# Minibinder designs against a Eubacteriales zinc finger protein

Target, a zinc finger protein or one domain of it: MNKSREIVCIVCPNGCRMNVAYDENNEVTLVENASCKKGEEYAVNEIQFPKRSITSTVGVINGVLPLVSVRTDKPIPKEKISAALDEIKKIRLEAPVTFHQIIINDLLGTGAQLISTKEVTKVEKL

Starting binder, 79 residues: STEDLYEHLEDIIEFLEYDELTEEEREDFIYFFYDLLQIGGFSKEQLEELKKKVENSNIKDKEQIIKRIEVHIEIAESS

A model of the two together, with the target as the first chain:
């Protein structure tokens, strides 16, 4: 028995609204209204292998900026996103923060690292 | 939970207002914003509130973000 879902493509600014048919084993059988191959692949993956990298911020103490951007270095399961965001919110880093600094080595047992995506230097007040 | 994801969308809006964003950071956060819109299971009412927050923000080029939220409102209306 086929199921269907409407998926909005996020690969490019066009935001194509796609209709995706799939079976009870989550095997995609049809993708309608995809404008390009990358959009079709996105839709298939969203049904069959729903993993994604996450992006957030953490607080920085004594930094030239009060926050630093962070992301996971590889996709994590969709069902772990909410818990991951909660864990990340608790973190405070002491400046300096280097580019791609490893903040969490194994986020929630997923094998993914949480890394910074910006350098934040220490404020030189003294 | 849907509430946790909604809270994160609000946090992204605040971060996107920063003057010191690199283009790479802005692109990464907008991508994840759109990803959360896709998976969050937000009600029409939640999406409309989110739209107002973006409308009232100082985010650079916010009209594209607003249009994307409107697409999800339309989808929520037809569900």
């Amino acid at each position: 028995m086929n199921k269907s879902r409407e998926i909005v493509c996020i690969v490019c600014p066009n935001g194509c609204r796609m209709n995706v048919a799939y079976d009870e084993n989550n095997e995609v059988t049809l993708v309608e209204n995809a404008s390009c191959k990358k959009g079709e692949e996105y839709a298939v993956n969203e049904i069959q292998f729903p993993k994604r990298s996450i992006t957030s911020t953490v607080g920085v103490i004594n930094g030239v900026l009060p926050l630093v951007s962070v992301r996971t270095d590889k996709p994590i399961p969709k069902e772990k996103i909410s818990a991951a965001l909660d864990e990340i919110k608790k973190i405070r880093l002491e400046a300096p923060v280097t580019f791609h600094q490893i903040i969490i080595n194994d986020l929630l047992g997923t094998g993914a690292q949480l890394i910074s995506t910006k350098e934040v230097t220490k404020v030189e007040k003294l | 939970s849907t509430e946790d994801l909604y809270e994160h969308l609000e946090d992204i809006i605040e971060f996107l207002e920063y003057d010191e964003l690199t283009e790479e950071e802005r692109e990464d956060f907008i991508y994840f914003f759109y990803d959360l819109l896709q998976i969050g299971g937000f009600s029409k009412e939640q999406l409309e509130e989110l739209k107002k927050k973006v409308e009232n923000s100082n985010i650079k080029d916010k009209e594209q973000i607003i249009k994307r939220i409107e697409v999800h409102i339309e989808i929520a209306e037809s569900s």

The site spanned the target's strand residues Thr55 to Thr57 and Leu67 to Ser69, a helix carrying Ser82, Leu85, Asp86 and Lys89, and a patch around Val8, Ile10 and Tyr42. The binder met it with helices 1, 2 and 4. All structures and outcomes here were computed, and none was measured in an assay.

## Design 1: His8 to Tyr, Arg68 to Asp, Ile75 to Val

These mutations were predicted to be very harmful. Tyr8 kept target Leu85 but lost histidine's hydrogen bond to the Thr55 backbone. Asp68, short and acidic, could not replace arginine's bonds to the target backbone at Cys9 and Pro13, and Val75 only grazed the surface. The starting binder remained the running best.

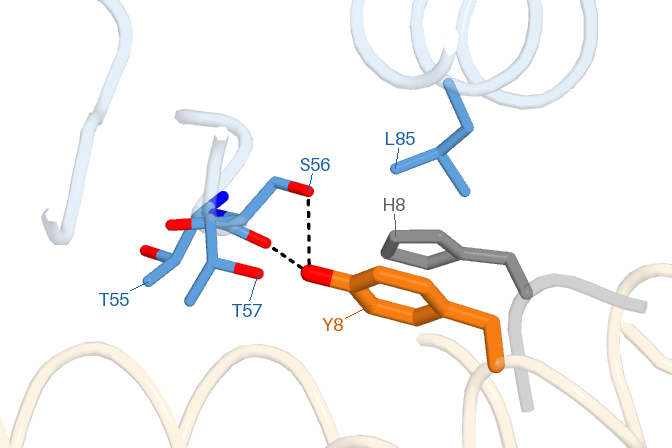
His8 to Tyr beside target Thr55, Ser56 and Leu85, with the old side chain gray, the new one orange and target residues blue. Here and below, any dashes link polar atoms that lie close in one sampled model; the discussion ignores those that don't recur across predictions.

## Design 2: Tyr18 to Trp, Glu25 to Asp, Ile39 to Pro

The set was predicted to be harmful and was dropped. Trp18 still lay against target Leu67, but the shorter Asp25 lost the salt bridge to target Lys118. Pro39 gave up packing on target Arg52 and Lys78, and proline may also have strained helix 2.

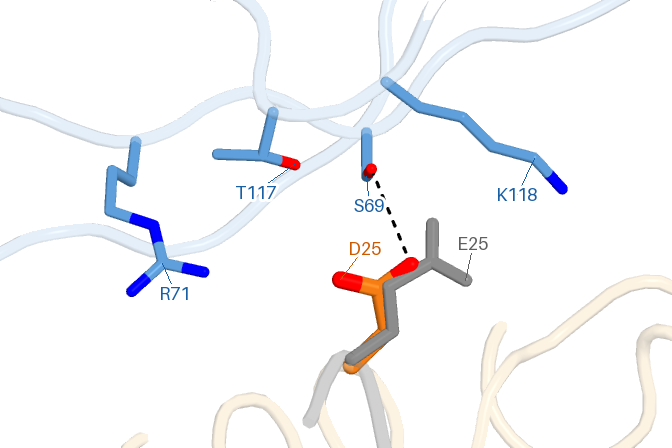
Glu25 to Asp near target Ser69 and Lys118.

## Design 3: Gln64 to Val, His72 to Tyr

This pair was predicted to be harmless, with no gain, and was not kept. Gln64 had only brushed target Pro13, so valine had little to lose, and Tyr72 rested on target Val8 as histidine had.

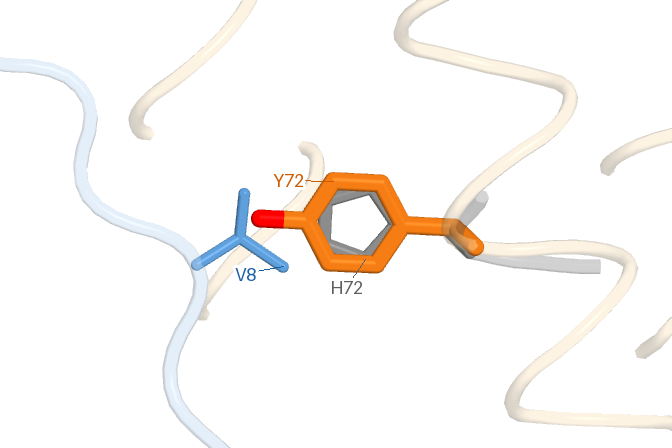
His72 to Tyr beside target Val8.

## Design 4: Asp4 to Ser, Leu5 to Glu, Phe15 to Tyr

Together these were predicted to be helpful, and the design became the running best. Asp4 had sat near target Asp86, a like charge, whereas neutral Ser4 hydrogen-bonded to it. Glu5 added a hydrogen bond to target Ser82. Tyr15 kept phenylalanine's contacts with target Thr57 and Ser69 and extended to Leu67 and Val68. Relieved repulsion and broader packing could both have contributed.

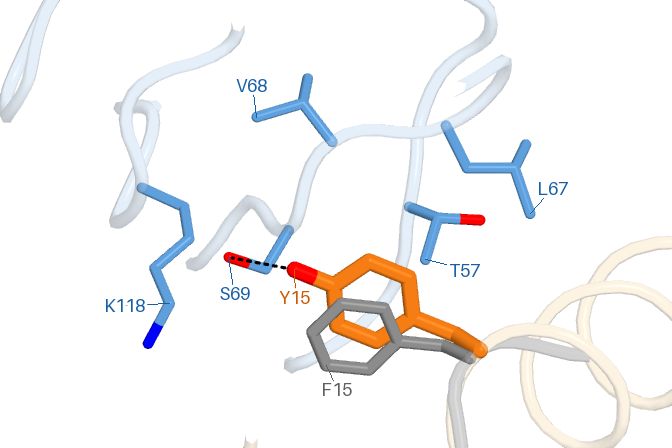
Phe15 to Tyr near target Thr57, Leu67, Val68 and Ser69, with the old binder laid onto the new pose.

## Design 5: His8 to Glu, Thr22 to Ser, Gln38 to Asn

The predicted effect was harmless, leaving design 4 as the running best. Glu8 traded histidine's packing on target Ile88 and bond to the Leu85 backbone for a salt bridge with Lys89. Asn38 lost target Ile7 but preserved the hydrogen bonds to Tyr42 and the Val8 backbone. Neither residue at position 22 engaged the target steadily.

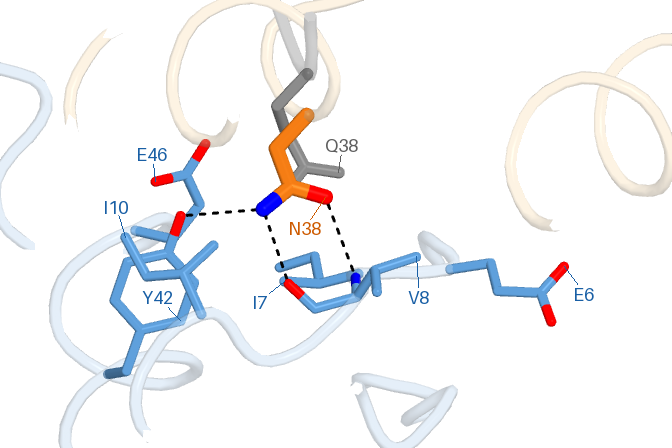
Gln38 to Asn near target Ile7, Val8 and Tyr42.

## Design 6: Tyr15 to Phe, Glu25 to Asp, Gln38 to His

This combination was predicted to be very harmful and was discarded. Phe15 withdrew from target Leu67 and Val68, and Asp25 again fell short of Lys118. His38 lost both the Val8 backbone and Tyr42 hydrogen bonds, suggesting that a ring could not stand in for the amide.

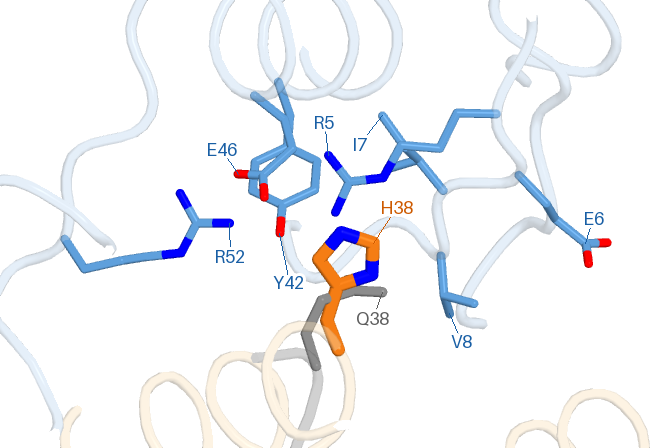
Gln38 to His near target Val8 and Tyr42.

## Design 7: Ser1 to Tyr, Phe29 to Ser, Phe32 to Val

These changes were predicted to be severely harmful and were not kept. The binder could no longer be placed reliably, so its new contacts were unknown. The two phenylalanines had covered the target's Ile54 to Thr57 stretch, and shrinking both plausibly hollowed out the interface. Ser1 had also hydrogen-bonded to target Asp86.

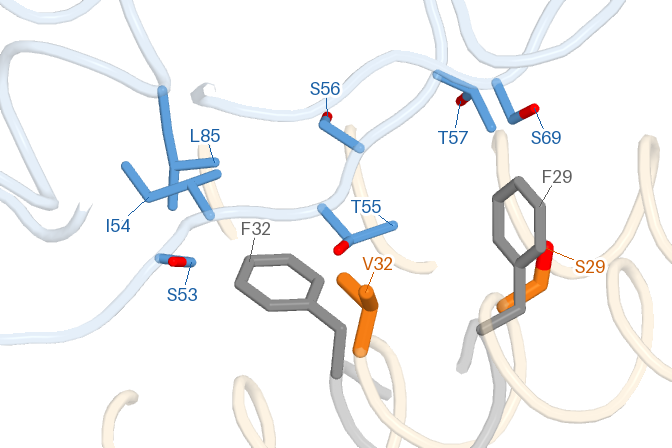
Phe32 to Val and Phe29 to Ser near target Ile54 to Thr57, Ser69 and Leu85.

## Design 8: His8 to Glu, Gln38 to Asn, Gln64 to His

Predicted to be harmless, this design did not displace the running best. Glu8 and Asn38 repeated their contacts from design 5, including the salt bridge to target Lys89. His64, like glutamine, merely skimmed target Pro13.

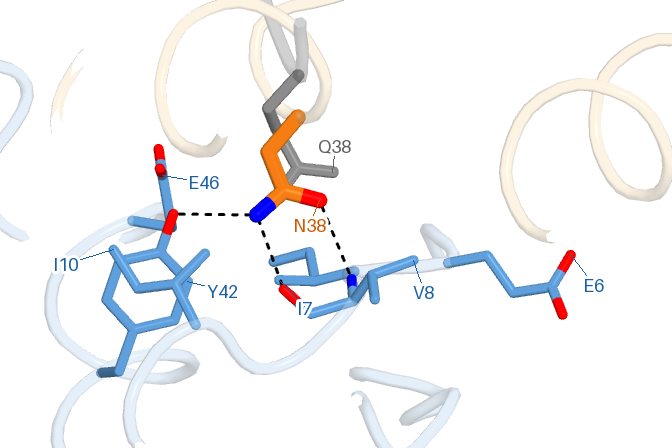
Gln38 to Asn beside target Val8 and Tyr42.

## Design 9: Phe29 to Leu, Tyr31 to Pro

The pair was predicted to be harmless, though not an improvement, so design 4 stood. Leu29 held target Thr55 and Ser56 while releasing Thr57 and Ser69, and Pro31 nearly let go of Ile10. A new bond from binder Tyr15 to the target's Ser69 backbone may have compensated. The contacts did not explain why helix 2 tolerated this proline.

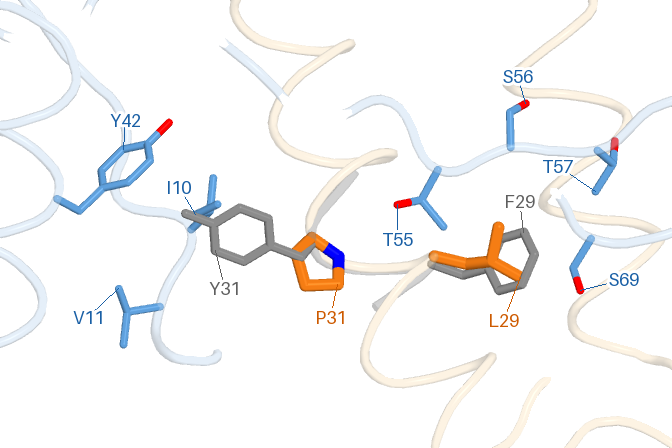
Phe29 to Leu and Tyr31 to Pro near target Ile10, Thr55, Ser56 and Ser69.

## Design 10: Tyr31 to Met, Asp35 to Met, Arg68 to His

The prediction for this set was harmful, and it was set aside. Met31 still packed on target Ile10. Met35 removed a like-charge approach to target Glu46, but also the salt bridge with Arg52. His68 reached Ile10 without replacing arginine's hydrogen bonds to the target backbone at Cys9, Cys12 and Pro13. The polar losses probably outweighed the relief.

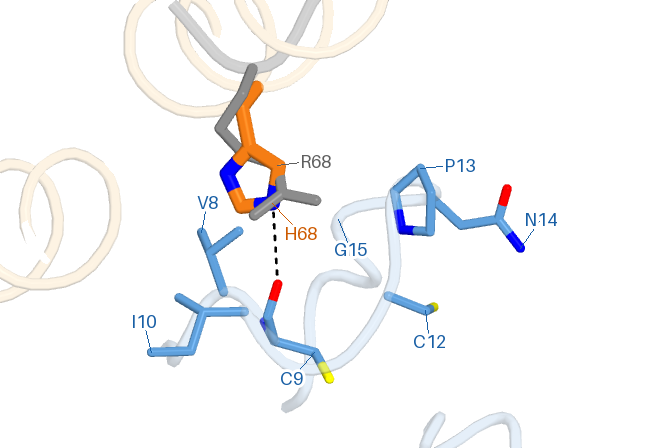
Arg68 to His near target Cys9, Ile10, Cys12 and Pro13.

## Design 11: Phe29 to Tyr, Phe32 to His, Glu74 to Asn

This trio was predicted to be very harmful and was dropped, with no dependable binding arrangement emerging. Histidine brought polarity where Phe32 had packed on target Ile54, Thr55 and Leu85, and neutral Asn74 could not form glutamate's salt bridge with target Arg17. Either change, or the added hydroxyl at position 29, could have been responsible.

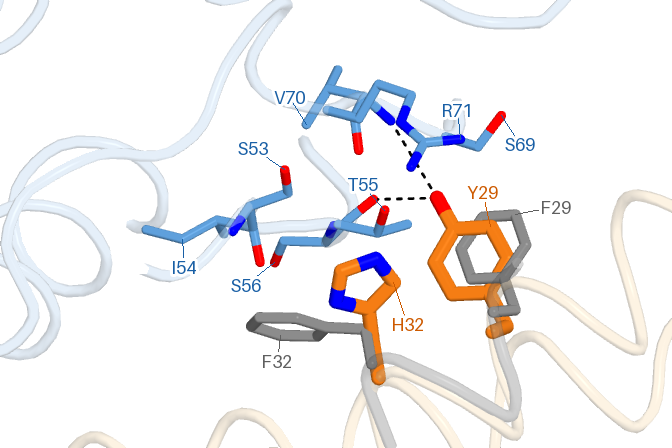
Phe29 to Tyr and Phe32 to His near target Ile54, Thr55, Ser56 and Ser69.

## Design 12: Glu20 to Ile, Leu36 to Trp

These two were predicted to be harmful and were not carried forward. Glu20 had hardly met the target, whereas Ile20 packed on Leu65 and made a backbone hydrogen bond to Lys118. Trp36 added target Ile81 to leucine's contact with Leu85. These gains did not explain the outcome, though crowding by tryptophan was one possibility.

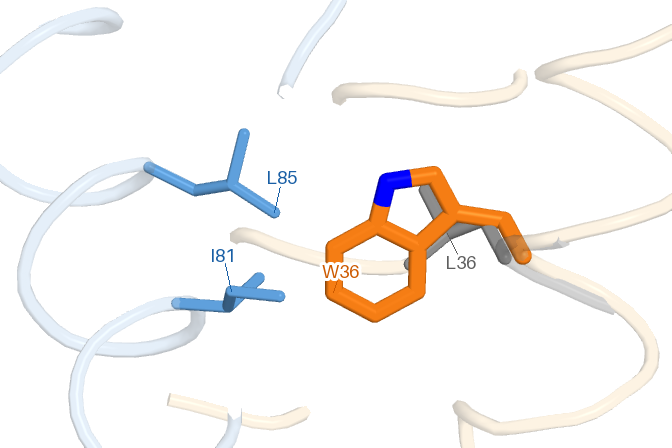
Leu36 to Trp beside target Ile81 and Leu85.

## Design 13: His8 to Glu, Phe29 to His

This pairing was predicted to be helpful and replaced design 4 as the running best. Glu8 again formed a salt bridge with target Lys89. His29 lost target Thr57 but stayed on Thr55 and Ser56 and hydrogen-bonded to Ser69, a good chemical match for this hydroxyl-rich surface. Binder Glu24 also gained a salt bridge with target Arg71. Glu8 had brought no gain alongside Asn38, which hinted at a role for His29, but neither mutation was tested alone.

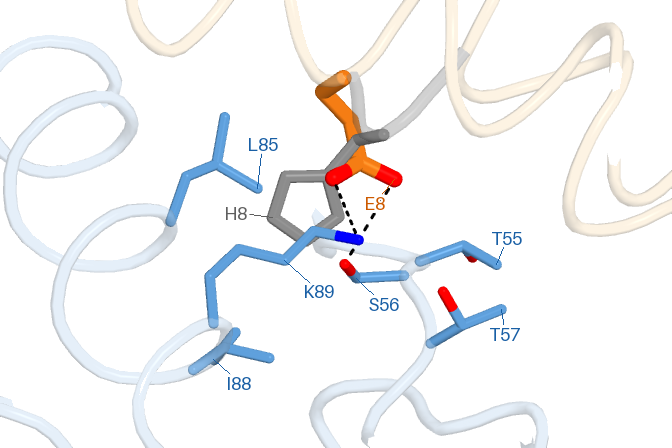
His8 to Glu near target Ser56, Leu85 and Lys89.

## Design 14: Glu8 to Phe, Tyr15 to Thr, Gln38 to Ala

A strongly harmful effect was predicted, and design 13 stayed the running best. Phe8 packed on target Ser82 and Leu85 but surrendered the Ser56 hydrogen bond and Lys89 salt bridge. Thr15 was too small to cover target Leu67 and Ser69, and Ala38 had no amide to offer Tyr42 or the Val8 backbone.

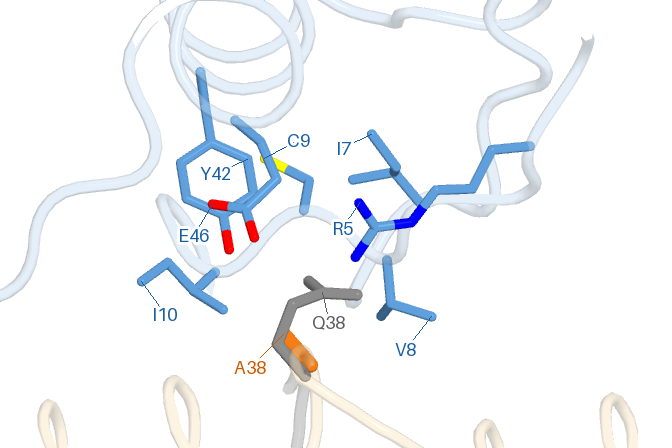
Gln38 to Ala near target Val8 and Tyr42.

## Design 15: Phe32 to Glu, Glu74 to Tyr

Both together were predicted to be very harmful and were discarded. The modelled complex was too uncertain to show contacts. Glu32 put a charge where the ring had met target Ile54 and Leu85, probably a costly burial, while Tyr74 removed the acid that had paired with target Arg17.

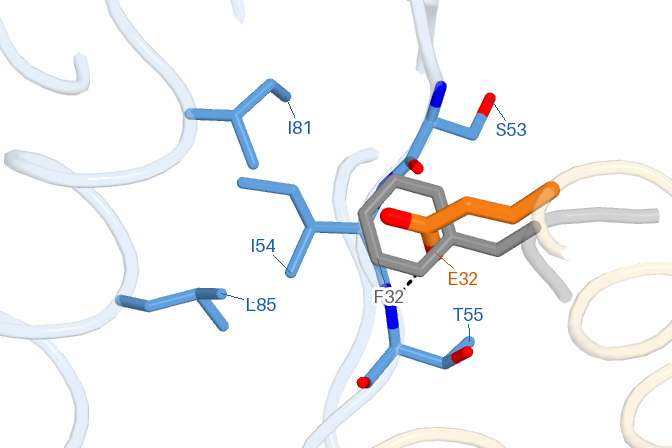
Phe32 to Glu near target Ile54, Thr55 and Leu85.

## Design 16: Ser1 to Asn, His29 to Tyr, Gln38 to Val

The design was predicted to be very harmful and was not kept. Asn1 retained the backbone bond to target Ser82. Tyr29 regained target Thr57 and bonded to the Ser56 backbone, but lost the Ser69 hydrogen bond. Val38 packed on target Val8 and Tyr42 without glutamine's hydrogen bonds to them. Binder Glu24 also lost its salt bridge with target Arg71.

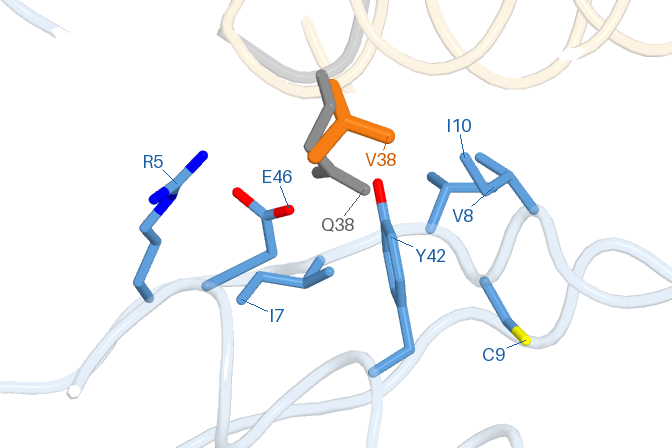
Gln38 to Val near target Val8 and Tyr42.

## Design 17: Ser1 to Pro, Glu24 to Met, Phe32 to Leu

These mutations were predicted to be strongly harmful and were dropped. Pro1 lost the bond to target Ser82, and Met24 exchanged the Arg71 salt bridge for packing on target Phe99. Leu32 kept only Thr55, leaving target Ser53, Ile54 and Leu85, which suggested that hydrophobicity without the ring's reach was insufficient.

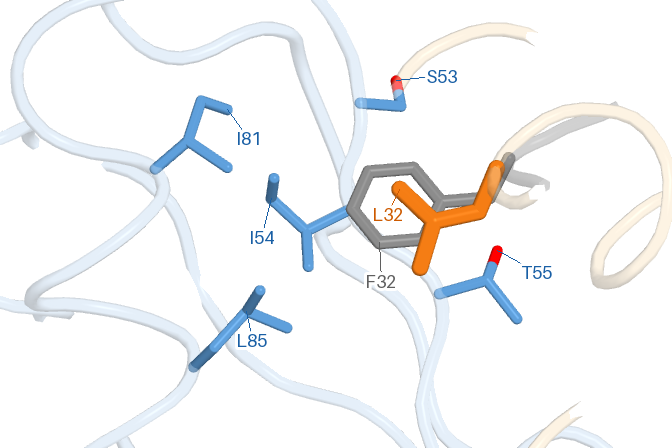
Phe32 to Leu near target Ser53, Ile54, Thr55 and Leu85.

## The overall best design

Design 13 was the best overall, with a confidently modelled interface and a large predicted improvement over the start. It carried Asp4 to Ser, Leu5 to Glu, His8 to Glu, Phe15 to Tyr and Phe29 to His.

Final binder: STESEYEELEDIIEYLEYDELTEEEREDHIYFFYDLLQIGGFSKEQLEELKKKVENSNIKDKEQIIKRIEVHIEIAESS

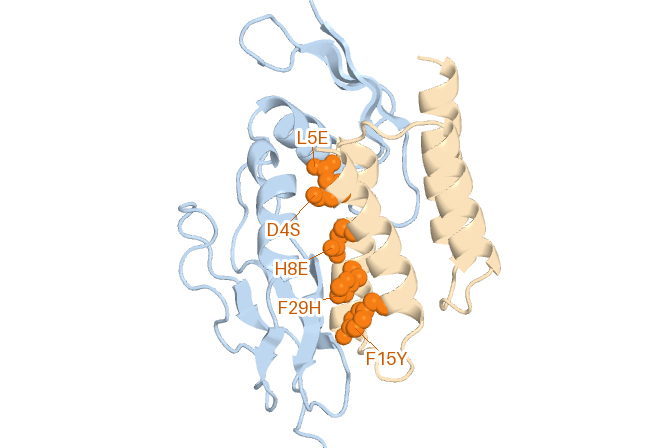
The whole final complex, with the target pale blue, the binder pale orange and side chains that differ from the start as orange spheres.

## What this target wants from a binder

Because mutations always came in groups, these preferences were inferences. The predictions favored binder Phe32 over target Ile54, Thr55 and Leu85; every design replacing it fared far worse. They also favored an amide at position 38, glutamine or asparagine, bonding to target Tyr42 and the Val8 backbone, and Arg68 reaching the backbone of the target's Cys9 loop.

Along the target's strands, the predictions favored binder Tyr15 against Leu67 and His29 bonding to Ser69. Leucine was tolerated at position 29, while serine and tyrosine appeared only in much poorer designs.

The favored charge pattern paired binder Glu8, Glu24, Glu25, Asp35 and Glu74 with target Lys89, Arg71, Lys118, Arg52 and Arg17 respectively, and placed neutral Ser4 beside target Asp86. Binder positions 22, 31, 64 and 72 seemed permissive. The predictions argued against shortening Glu25, shrinking or polarizing Phe32, and trading hydrogen bonds or salt bridges for hydrophobic contact alone.